Engineer: What is the target, and where does the binder sit?

Analyst: It is a DUF1795 domain-containing protein from a Candidatus Methanomethylophilaceae archaeon, possibly just one domain of it. The site is a largely helical surface, with nonpolar side chains beside charged ones. Every structure and binding effect here is a model's prediction, with no assay behind it.

Engineer: The target sequence is: MDAVVANGEVSIPCPEGFKELDQAKLDSLYLDENHDRVGISDEERHMIVCLFWHKANPLLSKLANAKDICTSTEKRMSRRMGGNGYALETFFERTICGQQGQGFRHTYDLQGIEYTSEIIIFKRDNVCYTLYTYARTENMEGCRPILDGIVDSMCFL

The starting 65-residue minibinder is: QKKIEFSEKALEALIEILMKAAENGESLFDLFKKNPTVKELFKIAMKQFADYDDVRWFYYIYFDD

Structure prediction before any mutation:
Amino acid sequence: MDAVVANGEVSIPCPEGFKELDQAKLDSLYLDENHDRVGISDEERHMIVCLFWHKANPLLSKLANAKDICTSTEKRMSRRMGGNGYALETFFERTICGQQGQGFRHTYDLQGIEYTSEIIIFKRDNVCYTLYTYARTENMEGCRPILDGIVDSMCFL
Amino acid sequence: QKKIEFSEKALEALIEILMKAAENGESLFDLFKKNPTVKELFKIAMKQFADYDDVRWFYYIYFDD
Repeated sequence: MDAVVANGEVSIPCPEGFKELDQAKLDSLYLDENHDRVGISDEERHMIVCLFWHKANPLLSKLANAKDICTSTEKRMSRRMGGNGYALETFFERTICGQQGQGFRHTYDLQGIEYTSEIIIFKRDNVCYTLYTYARTENMEGCRPILDGIVDSMCFL
Repeated sequence: QKKIEFSEKALEALIEILMKAAENGESLFDLFKKNPTVKELFKIAMKQFADYDDVRWFYYIYFDD
């Protein structure tokens, strides 16, 4: 199975149907040229997995635990997507890359289509990782095992 | 007159105080709720250094109203 490498140290499996998004595509999706991210997508099934990272100052990294980052990220998403019917479903904890990840699951509408998304925060050393996954809510019974399988197989190299 | 300016050493000392409190398992959100004066002093200190990506990242976590 092919894999994409983020930040030189995180392996993200790229299962059948998924393709790596190149940086030009990511730049157009997020309207910036920040290259501290990688993504894979299945265009036919409308799934995306994107990993962002931030290399933090060691002192500030110790203060900013993953749970606080997760809580703050949820607040920010709620504000940004309020006009898109944003609804928080739950906060949760799960293992990701052998770390205790802090996450939340939420829904929103784009162009009349409801999406279910998860954001998961985890850290290694002074690097804060943010995983963003989504798929159409109507397809989630089929998509959830696939997205969860990708997350279960992520690892540090 | 009422502007508070922090040296880098003073910021480091404030961070160390907050880290000691946080070692007891308390999130910074809870600590700030209990200590609004400490929250405001730290917010002022972080805002003074907000030109750095690390400081801005931390500021958006805890002080983005």

How do they meet?

Analyst: The binder's fourth helix lays Asp54, Trp57, Phe58, Tyr60, Ile61 and Tyr62 along the site. Its other three helices reach the target around Leu59, Leu60, Leu63 and Asp68. Each mutant is compared with the parent sequence, meaning the best design so far.

Engineer: Does p.Leu18Ile with p.Tyr60Arg do anything to binding at all?

Analyst: Yes, it strengthens predicted binding, and both substitutions are kept. In the first helix, position 18 gives up a faint contact with target Leu63. Arg60 rests against target Arg76, where Tyr60 made backbone hydrogen bonds to Ser72 and Arg76. A positive charge may suit the target's nearby Asp32, but neither substitution can be credited separately.

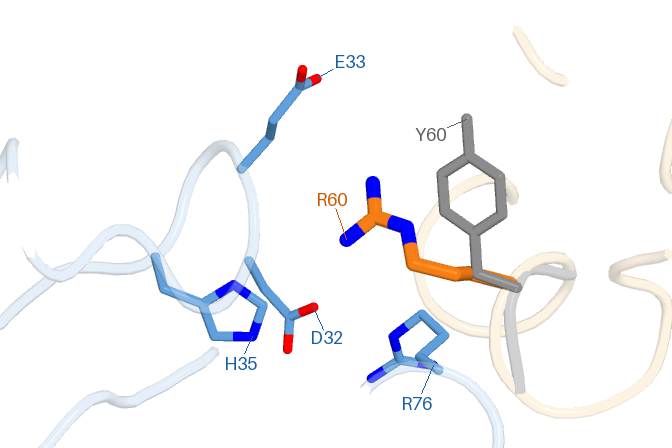
Binder p.Tyr60Arg near target Asp32 and Arg76, with the old side chain gray, the new one orange and target residues blue. Each close-up shows one of several predicted models, with close polar atoms joined by dashes; the text goes by what most predictions agree on, which may be fewer bonds.

Engineer: Does the mutant with p.Met46Glu and p.Asp64Ala outperform the parent sequence?

Analyst: No, it is predicted to underperform and is dropped. Met46, in the third helix, grazes target Leu60, and Asp64, in the tail, grazes Arg79; neither replacement holds a contact. Binder Ser27 and Leu28 also lose hydrogen bonds to target Asp68. Adding charge beside a leucine and removing it beside an arginine could both cost something.

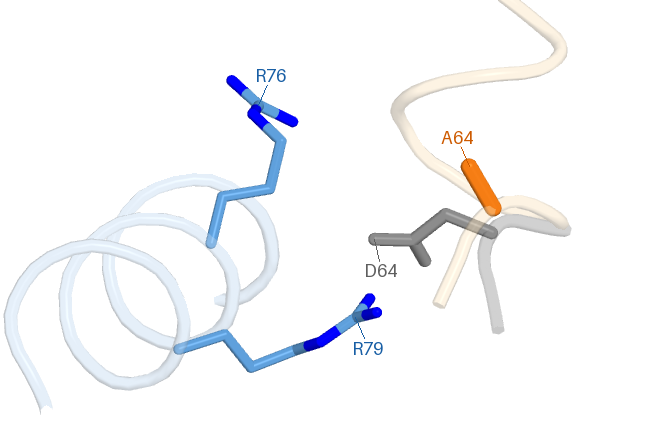
Binder p.Asp64Ala with target Arg76 and Arg79.

Engineer: Is the mutant with p.Leu28Tyr and p.Tyr62Phe a stronger binder?

Analyst: No, it is predicted to be far weaker, with no reliable bound arrangement. In the parent sequence, Leu28 lies against target Leu63, while Tyr62 hydrogen-bonds to Asp68 and the Leu63 backbone. Phenylalanine lacks the hydroxyl for those bonds, and tyrosine at 28 may crowd the second helix.

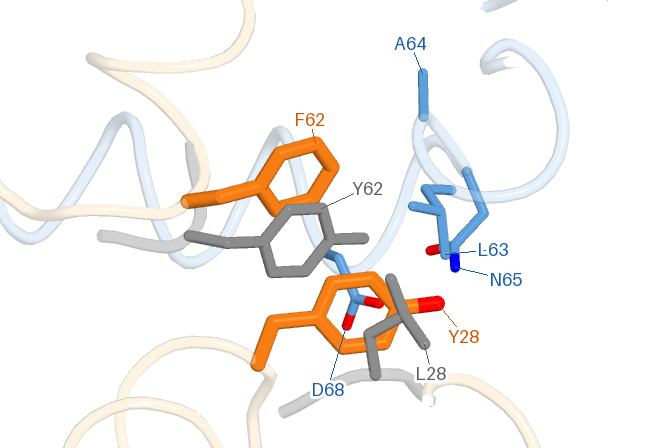
Binder p.Tyr62Phe and p.Leu28Tyr around target Leu63 and Asp68.

Engineer: Is binding preserved with p.Phe29Gln and p.Phe58Tyr?

Analyst: No, computed binding is greatly reduced, and the binder cannot be placed with confidence. Phe29 normally leans on target Asp68, and Phe58 covers Leu60, Leu63 and Ala64. Both substitutions add polarity, and a hydroxyl could be costly to bury in that nonpolar patch.

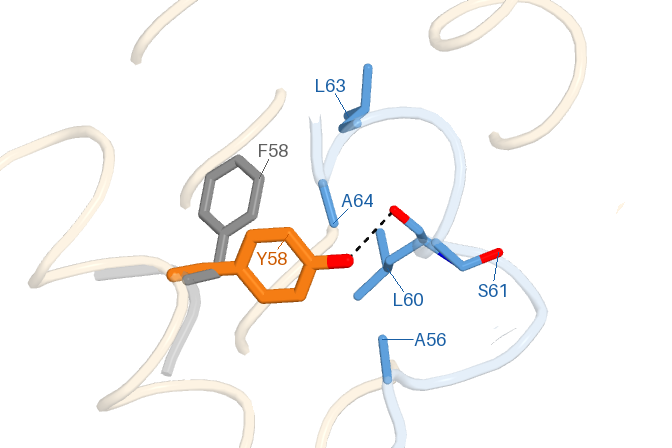
Binder p.Phe58Tyr beside target Leu60, Leu63 and Ala64.

Engineer: Would the binder bind better or worse after p.Ser27Lys and p.Tyr62Trp?

Analyst: Far worse, by prediction, and there is no trustworthy complex to inspect. Loop residue Ser27 and helical Tyr62 both hydrogen-bond to target Asp68. Lysine offers a complementary charge, but it and the bulkier tryptophan may be unable to reproduce that geometry.

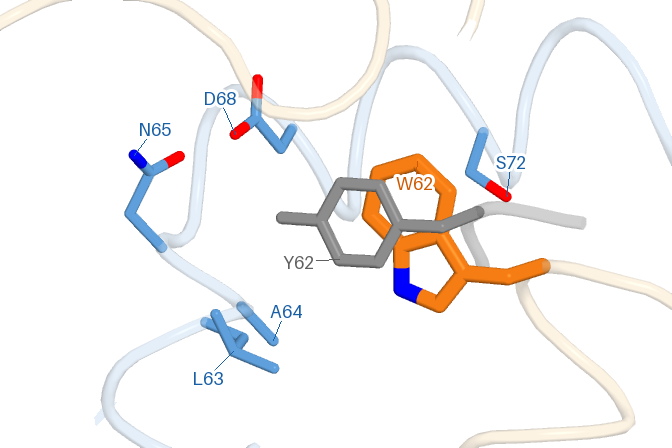
Binder p.Tyr62Trp with target Leu63, Ala64 and Asp68.

Engineer: Do p.Met46Tyr and p.Phe58Leu affect binding?

Analyst: Yes, they sharply weaken modelled binding and leave the binder's placement uncertain, so the parent sequence stands. Both original residues meet target Leu60, Met46 only lightly. Enlarging one while shrinking the other may spoil their fit around it.

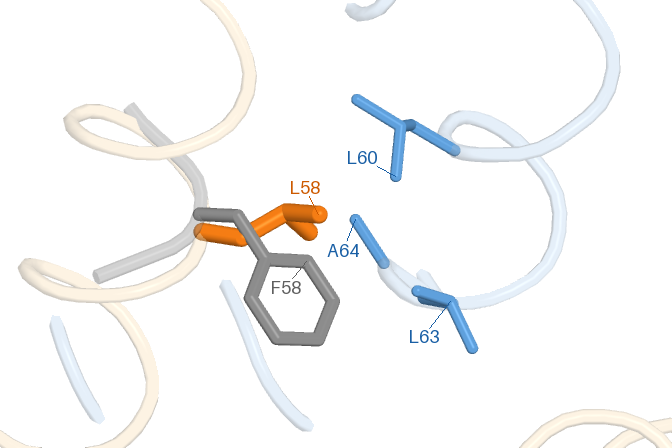
Binder p.Phe58Leu near target Leu60, Leu63 and Ala64.

Engineer: Does the mutant with p.Met19Ile and p.Ala22Ile outperform the parent sequence?

Analyst: Yes, it is predicted to, and both substitutions carry forward. Met19, in the first helix, touches only target Leu59 in the parent sequence; Ile19 reaches Lys62 and Leu63 too. In the following loop, Ile22 meets Leu63 where alanine had no stable contact. Broader nonpolar coverage may explain the gain, although binder Leu28 slips off Leu63.

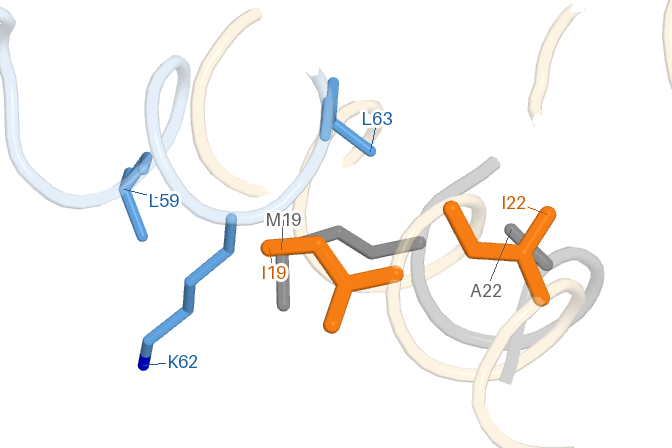
Binder p.Met19Ile and p.Ala22Ile with target Leu59, Lys62 and Leu63.

Engineer: Do p.Glu16Asp and p.Ile61Leu make a stronger binder?

Analyst: No, a weaker one in the prediction. The shorter Asp16 loses a marginal contact with target Leu59. Leu61 keeps the contact with target Ile69 and the backbone hydrogen bond to Ser72, but stops packing against that serine. Length and branching may matter even when the chemistry is conserved.

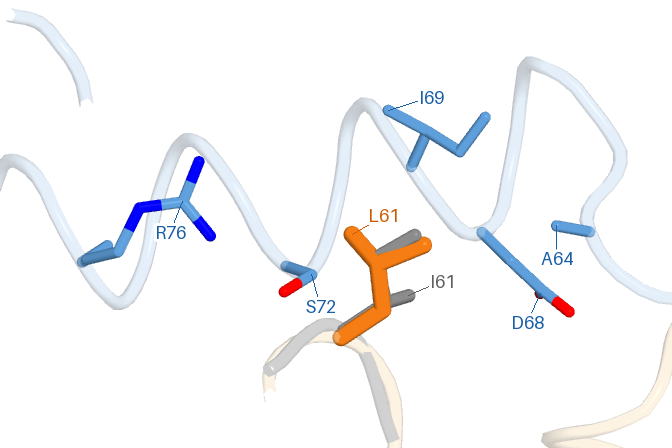
Binder p.Ile61Leu beside target Ile69 and Ser72.

Engineer: Is binding preserved with p.Asn24Lys?

Analyst: Preserved and improved, as computed, so Lys24 joins the parent sequence. Neither residue at this loop position contacts the target steadily. Elsewhere, binder Leu28 regains target Leu63 and Phe29 adds a backbone hydrogen bond to Asp68, while binder Ile18 and Ile22 lose Leu63. The loop may reseat the second helix, but no direct contact explains the gain.

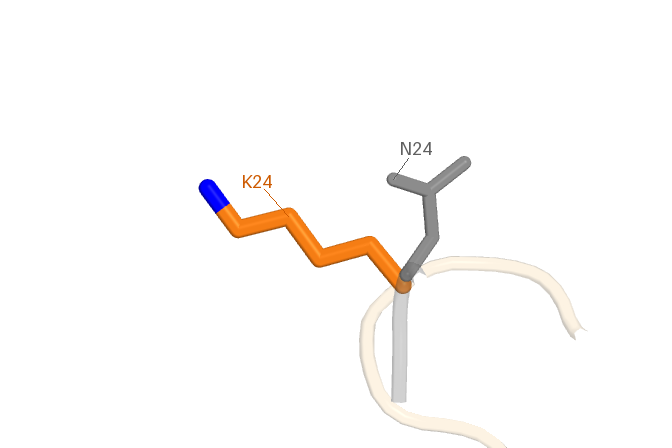
Binder p.Asn24Lys, with no target residue close enough to draw.

Engineer: Would binding be better or worse after p.Ile15Val and p.Asp53Lys?

Analyst: Worse, according to the model. Val15, in the first helix, still touches target Leu59 and Leu63, and Lys53, in the fourth, meets His54 more fully than aspartate does. Those contacts don't explain the decline, though valine may fill the space less well.

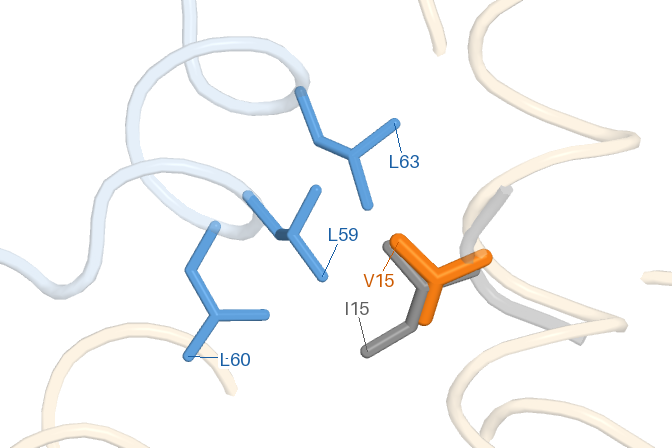
Binder p.Ile15Val with target Leu59, Leu60 and Leu63.

Engineer: Does pairing p.Ile15Val with p.Tyr62Phe do anything to binding?

Analyst: Yes, it greatly weakens predicted binding. Val15 keeps both leucine contacts, and Phe62 still sits against target Ala64 and Asp68, but the hydrogen bonds to Asp68 and the Leu63 backbone disappear. That suggests the hydroxyl matters, although valine may share the cost.

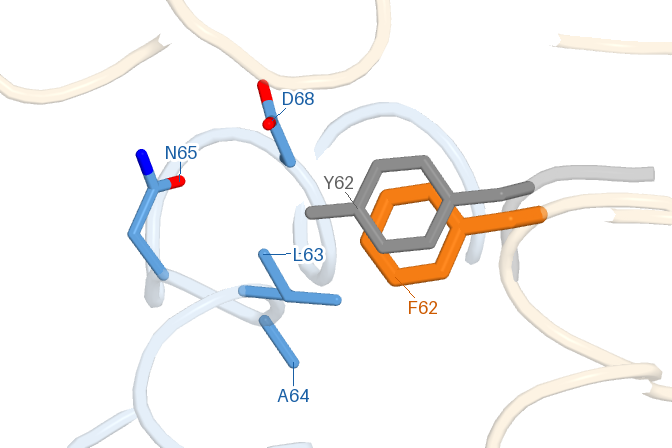
Binder p.Tyr62Phe near target Leu63, Ala64 and Asp68.

Engineer: Does the mutant with p.Phe58Leu and p.Arg60Ser outperform the parent sequence?

Analyst: No, it underperforms in the prediction. Leu58 retains target Leu63 but loses Leu60 and Ala64, and binder Met46 also leaves Leu60. Ser60 forfeits the salt bridge that Arg60 now makes with target Asp32, and only skims Ser72 and Arg76. Either lost packing or lost charge pairing could be responsible.

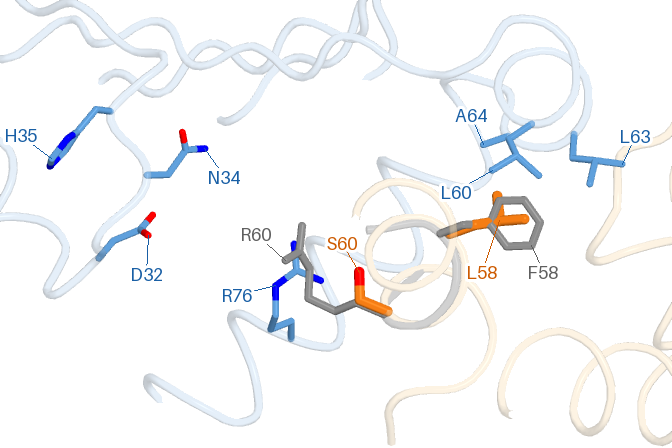
Binder p.Arg60Ser and p.Phe58Leu with target Asp32, Leu60, Leu63 and Arg76.

Engineer: Is the mutant with p.Lys3Asn and p.Asp53Lys a stronger binder?

Analyst: No, it is predicted to be equivalent and isn't kept. Position 3 makes no lasting contact, and either residue at 53 just brushes target His54. This tolerance of Lys53 hints that valine is the liability when p.Ile15Val accompanies it.

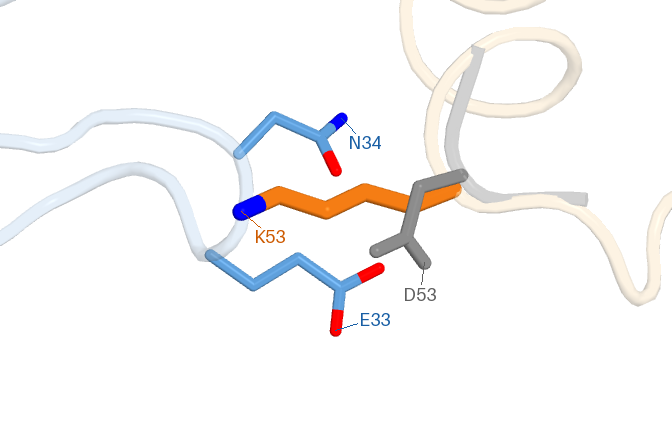
Binder p.Asp53Lys near target Glu33 and Asn34.

Engineer: Is binding preserved with p.Asp65Asn?

Analyst: Yes, modelled binding is essentially preserved, and the parent sequence stays. The terminal residue trades a glancing contact with target Arg79 for a hydrogen bond to Ser72 and packing against Lys75. Binder Asp64 adds a backbone hydrogen bond to Arg79. Extra contacts from a presumably mobile tail need not add strength.

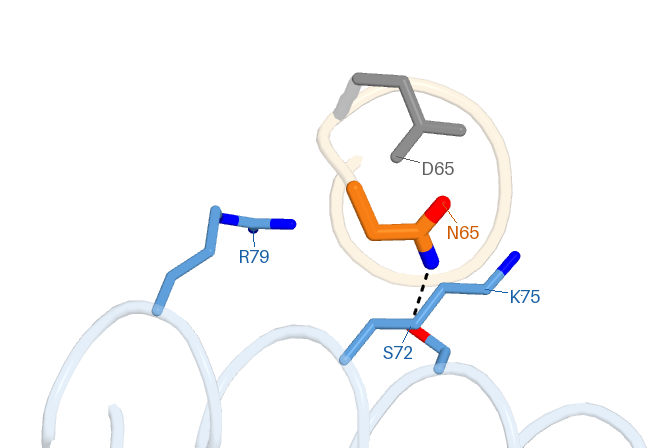
Binder p.Asp65Asn with target Ser72, Lys75 and Arg79.

Engineer: Would p.Ile15Val together with p.Asp65Asn bind better or worse?

Analyst: Much worse, the model predicts. Val15 still meets target Leu59 and Leu63, Asn65 only grazes Ser72 and Arg79, and binder Phe29 loses its backbone hydrogen bond to Asp68. Since p.Asp65Asn alone is neutral, valine is implicated, at least in this combination. One missing methyl group may loosen the fit without changing its partners.

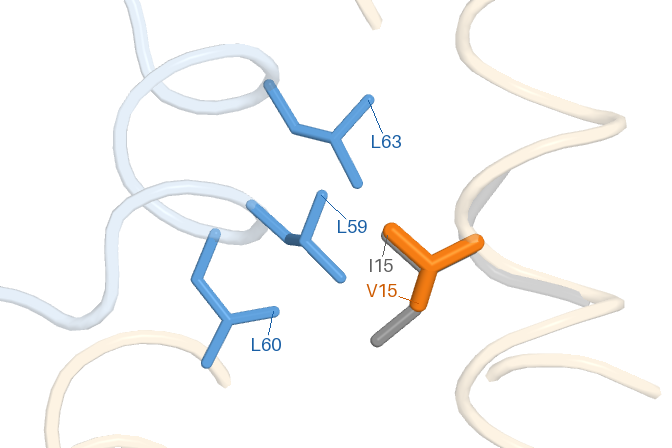
Binder p.Ile15Val beside target Leu59 and Leu63.

Engineer: Do p.Ile61Thr and p.Tyr62Phe change binding at all?

Analyst: Yes, expected binding falls steeply. Thr61 keeps target Ile69 but stops packing against Ser72, and its backbone hydrogen bond moves to Arg76. Phe62 adds contacts with target Ile69 and Ser72 yet loses tyrosine's hydrogen bonds. Every mutant replacing Tyr62 so far fares far worse, though each carries a second substitution.

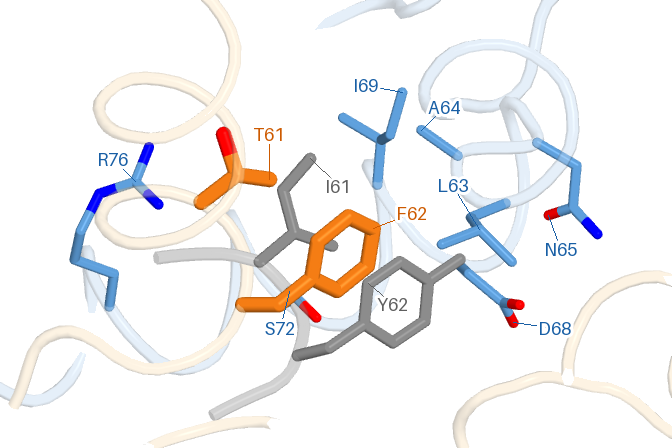
Binder p.Tyr62Phe and p.Ile61Thr with target Leu63, Asp68, Ile69 and Ser72.

Engineer: Does the mutant with p.Ile19Met and p.Arg60Glu outperform the parent sequence?

Analyst: No, its predicted binding is weaker. Met19 keeps target Lys62 and Leu63 and adds Leu59, which Ile19 no longer holds. Glu60 makes a backbone hydrogen bond to target Arg76 but loses the Asp32 salt bridge. Like charges near each other are a plausible cause, though the methionine's effect isn't separable.

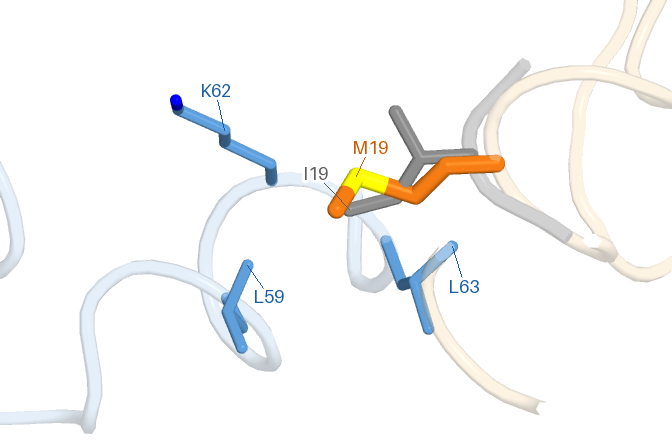
Binder p.Ile19Met near target Leu59, Lys62 and Leu63.

Engineer: Do p.Phe29Leu and p.Phe42Ile give a stronger binder?

Analyst: No, a far weaker one, as modelled. Leu29 touches target Asp68 and Thr71 but lacks the backbone hydrogen bond to Asp68. In the third helix, Ile42 loses phenylalanine's contact with target Leu63. New salt bridges, from binder Glu16 to target Lys62 and binder Asp64 to target Arg79, apparently cannot compensate.

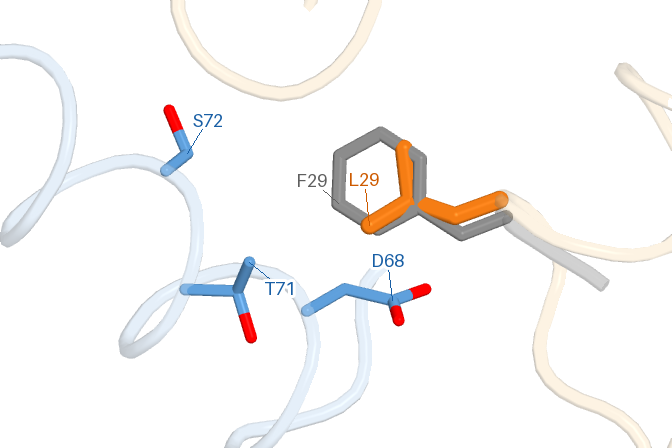
Binder p.Phe29Leu with target Asp68, Thr71 and Ser72.

Engineer: Is binding preserved with p.Phe29Tyr and p.Asp64Pro?

Analyst: No, the prediction has it reduced. Tyr29 likewise touches target Asp68 and Thr71 without the backbone hydrogen bond, suggesting that this side chain influences where its backbone sits. Pro64 still brushes target Arg79, but binder Arg60 comes off Arg76, so a stiffer tail may contribute.

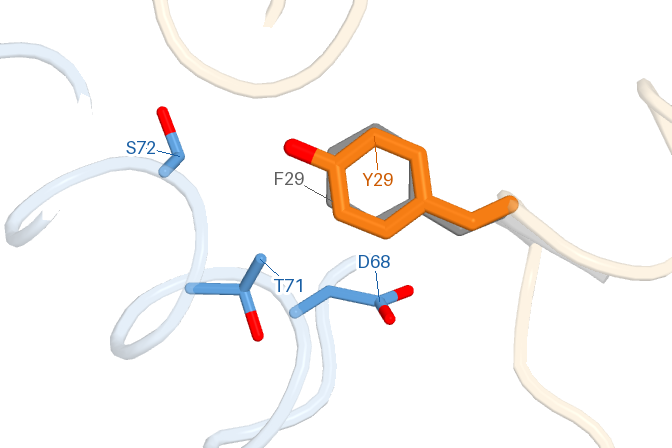
Binder p.Phe29Tyr beside target Asp68, Thr71 and Ser72.

Engineer: Which design is best overall?

Analyst: The one carrying p.Leu18Ile, p.Met19Ile, p.Ala22Ile, p.Asn24Lys and p.Tyr60Arg. It is predicted to bind far better than the starting design, with a confidently modelled interface. Its sequence is: QKKIEFSEKALEALIEIIIKAIEKGESLFDLFKKNPTVKELFKIAMKQFADYDDVRWFYRIYFDD

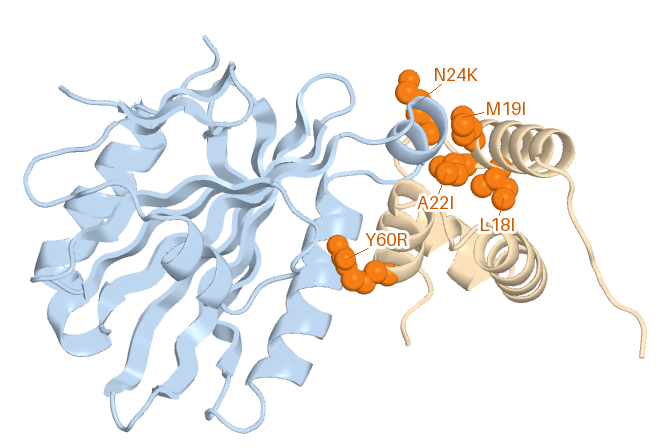
The whole final complex, with the target pale blue, the binder pale orange and side chains that differ from the start as orange spheres.

Engineer: What does this target want from a binder?

Analyst: The predictions favor close nonpolar coverage of target Leu59, Leu60, Leu63 and Ala64, using binder isoleucines at 15 and 19, Leu28, Met46 and phenylalanines at 42 and 58. They also favor hydrogen bonds to target Asp68 from binder Ser27, the backbones of Leu28 and Phe29, and Tyr62, which reaches the Leu63 backbone too. Along the fourth helix, Arg60 pairs with target Asp32, and Ile61 fits against Ile69 and Ser72. Binder Asp54 and Trp57 engage the region around target His54, though no mutant tests them.

Since most substitutions come in pairs, individual rules are tentative. The predictions argue against shrinking binder positions 15, 42 or 58, replacing Phe29 or Ile61, removing the positive charge at 60, or losing the Tyr62 hydroxyl. They favor keeping the central packing and hydrogen bonds intact over adding polar contacts at the edge.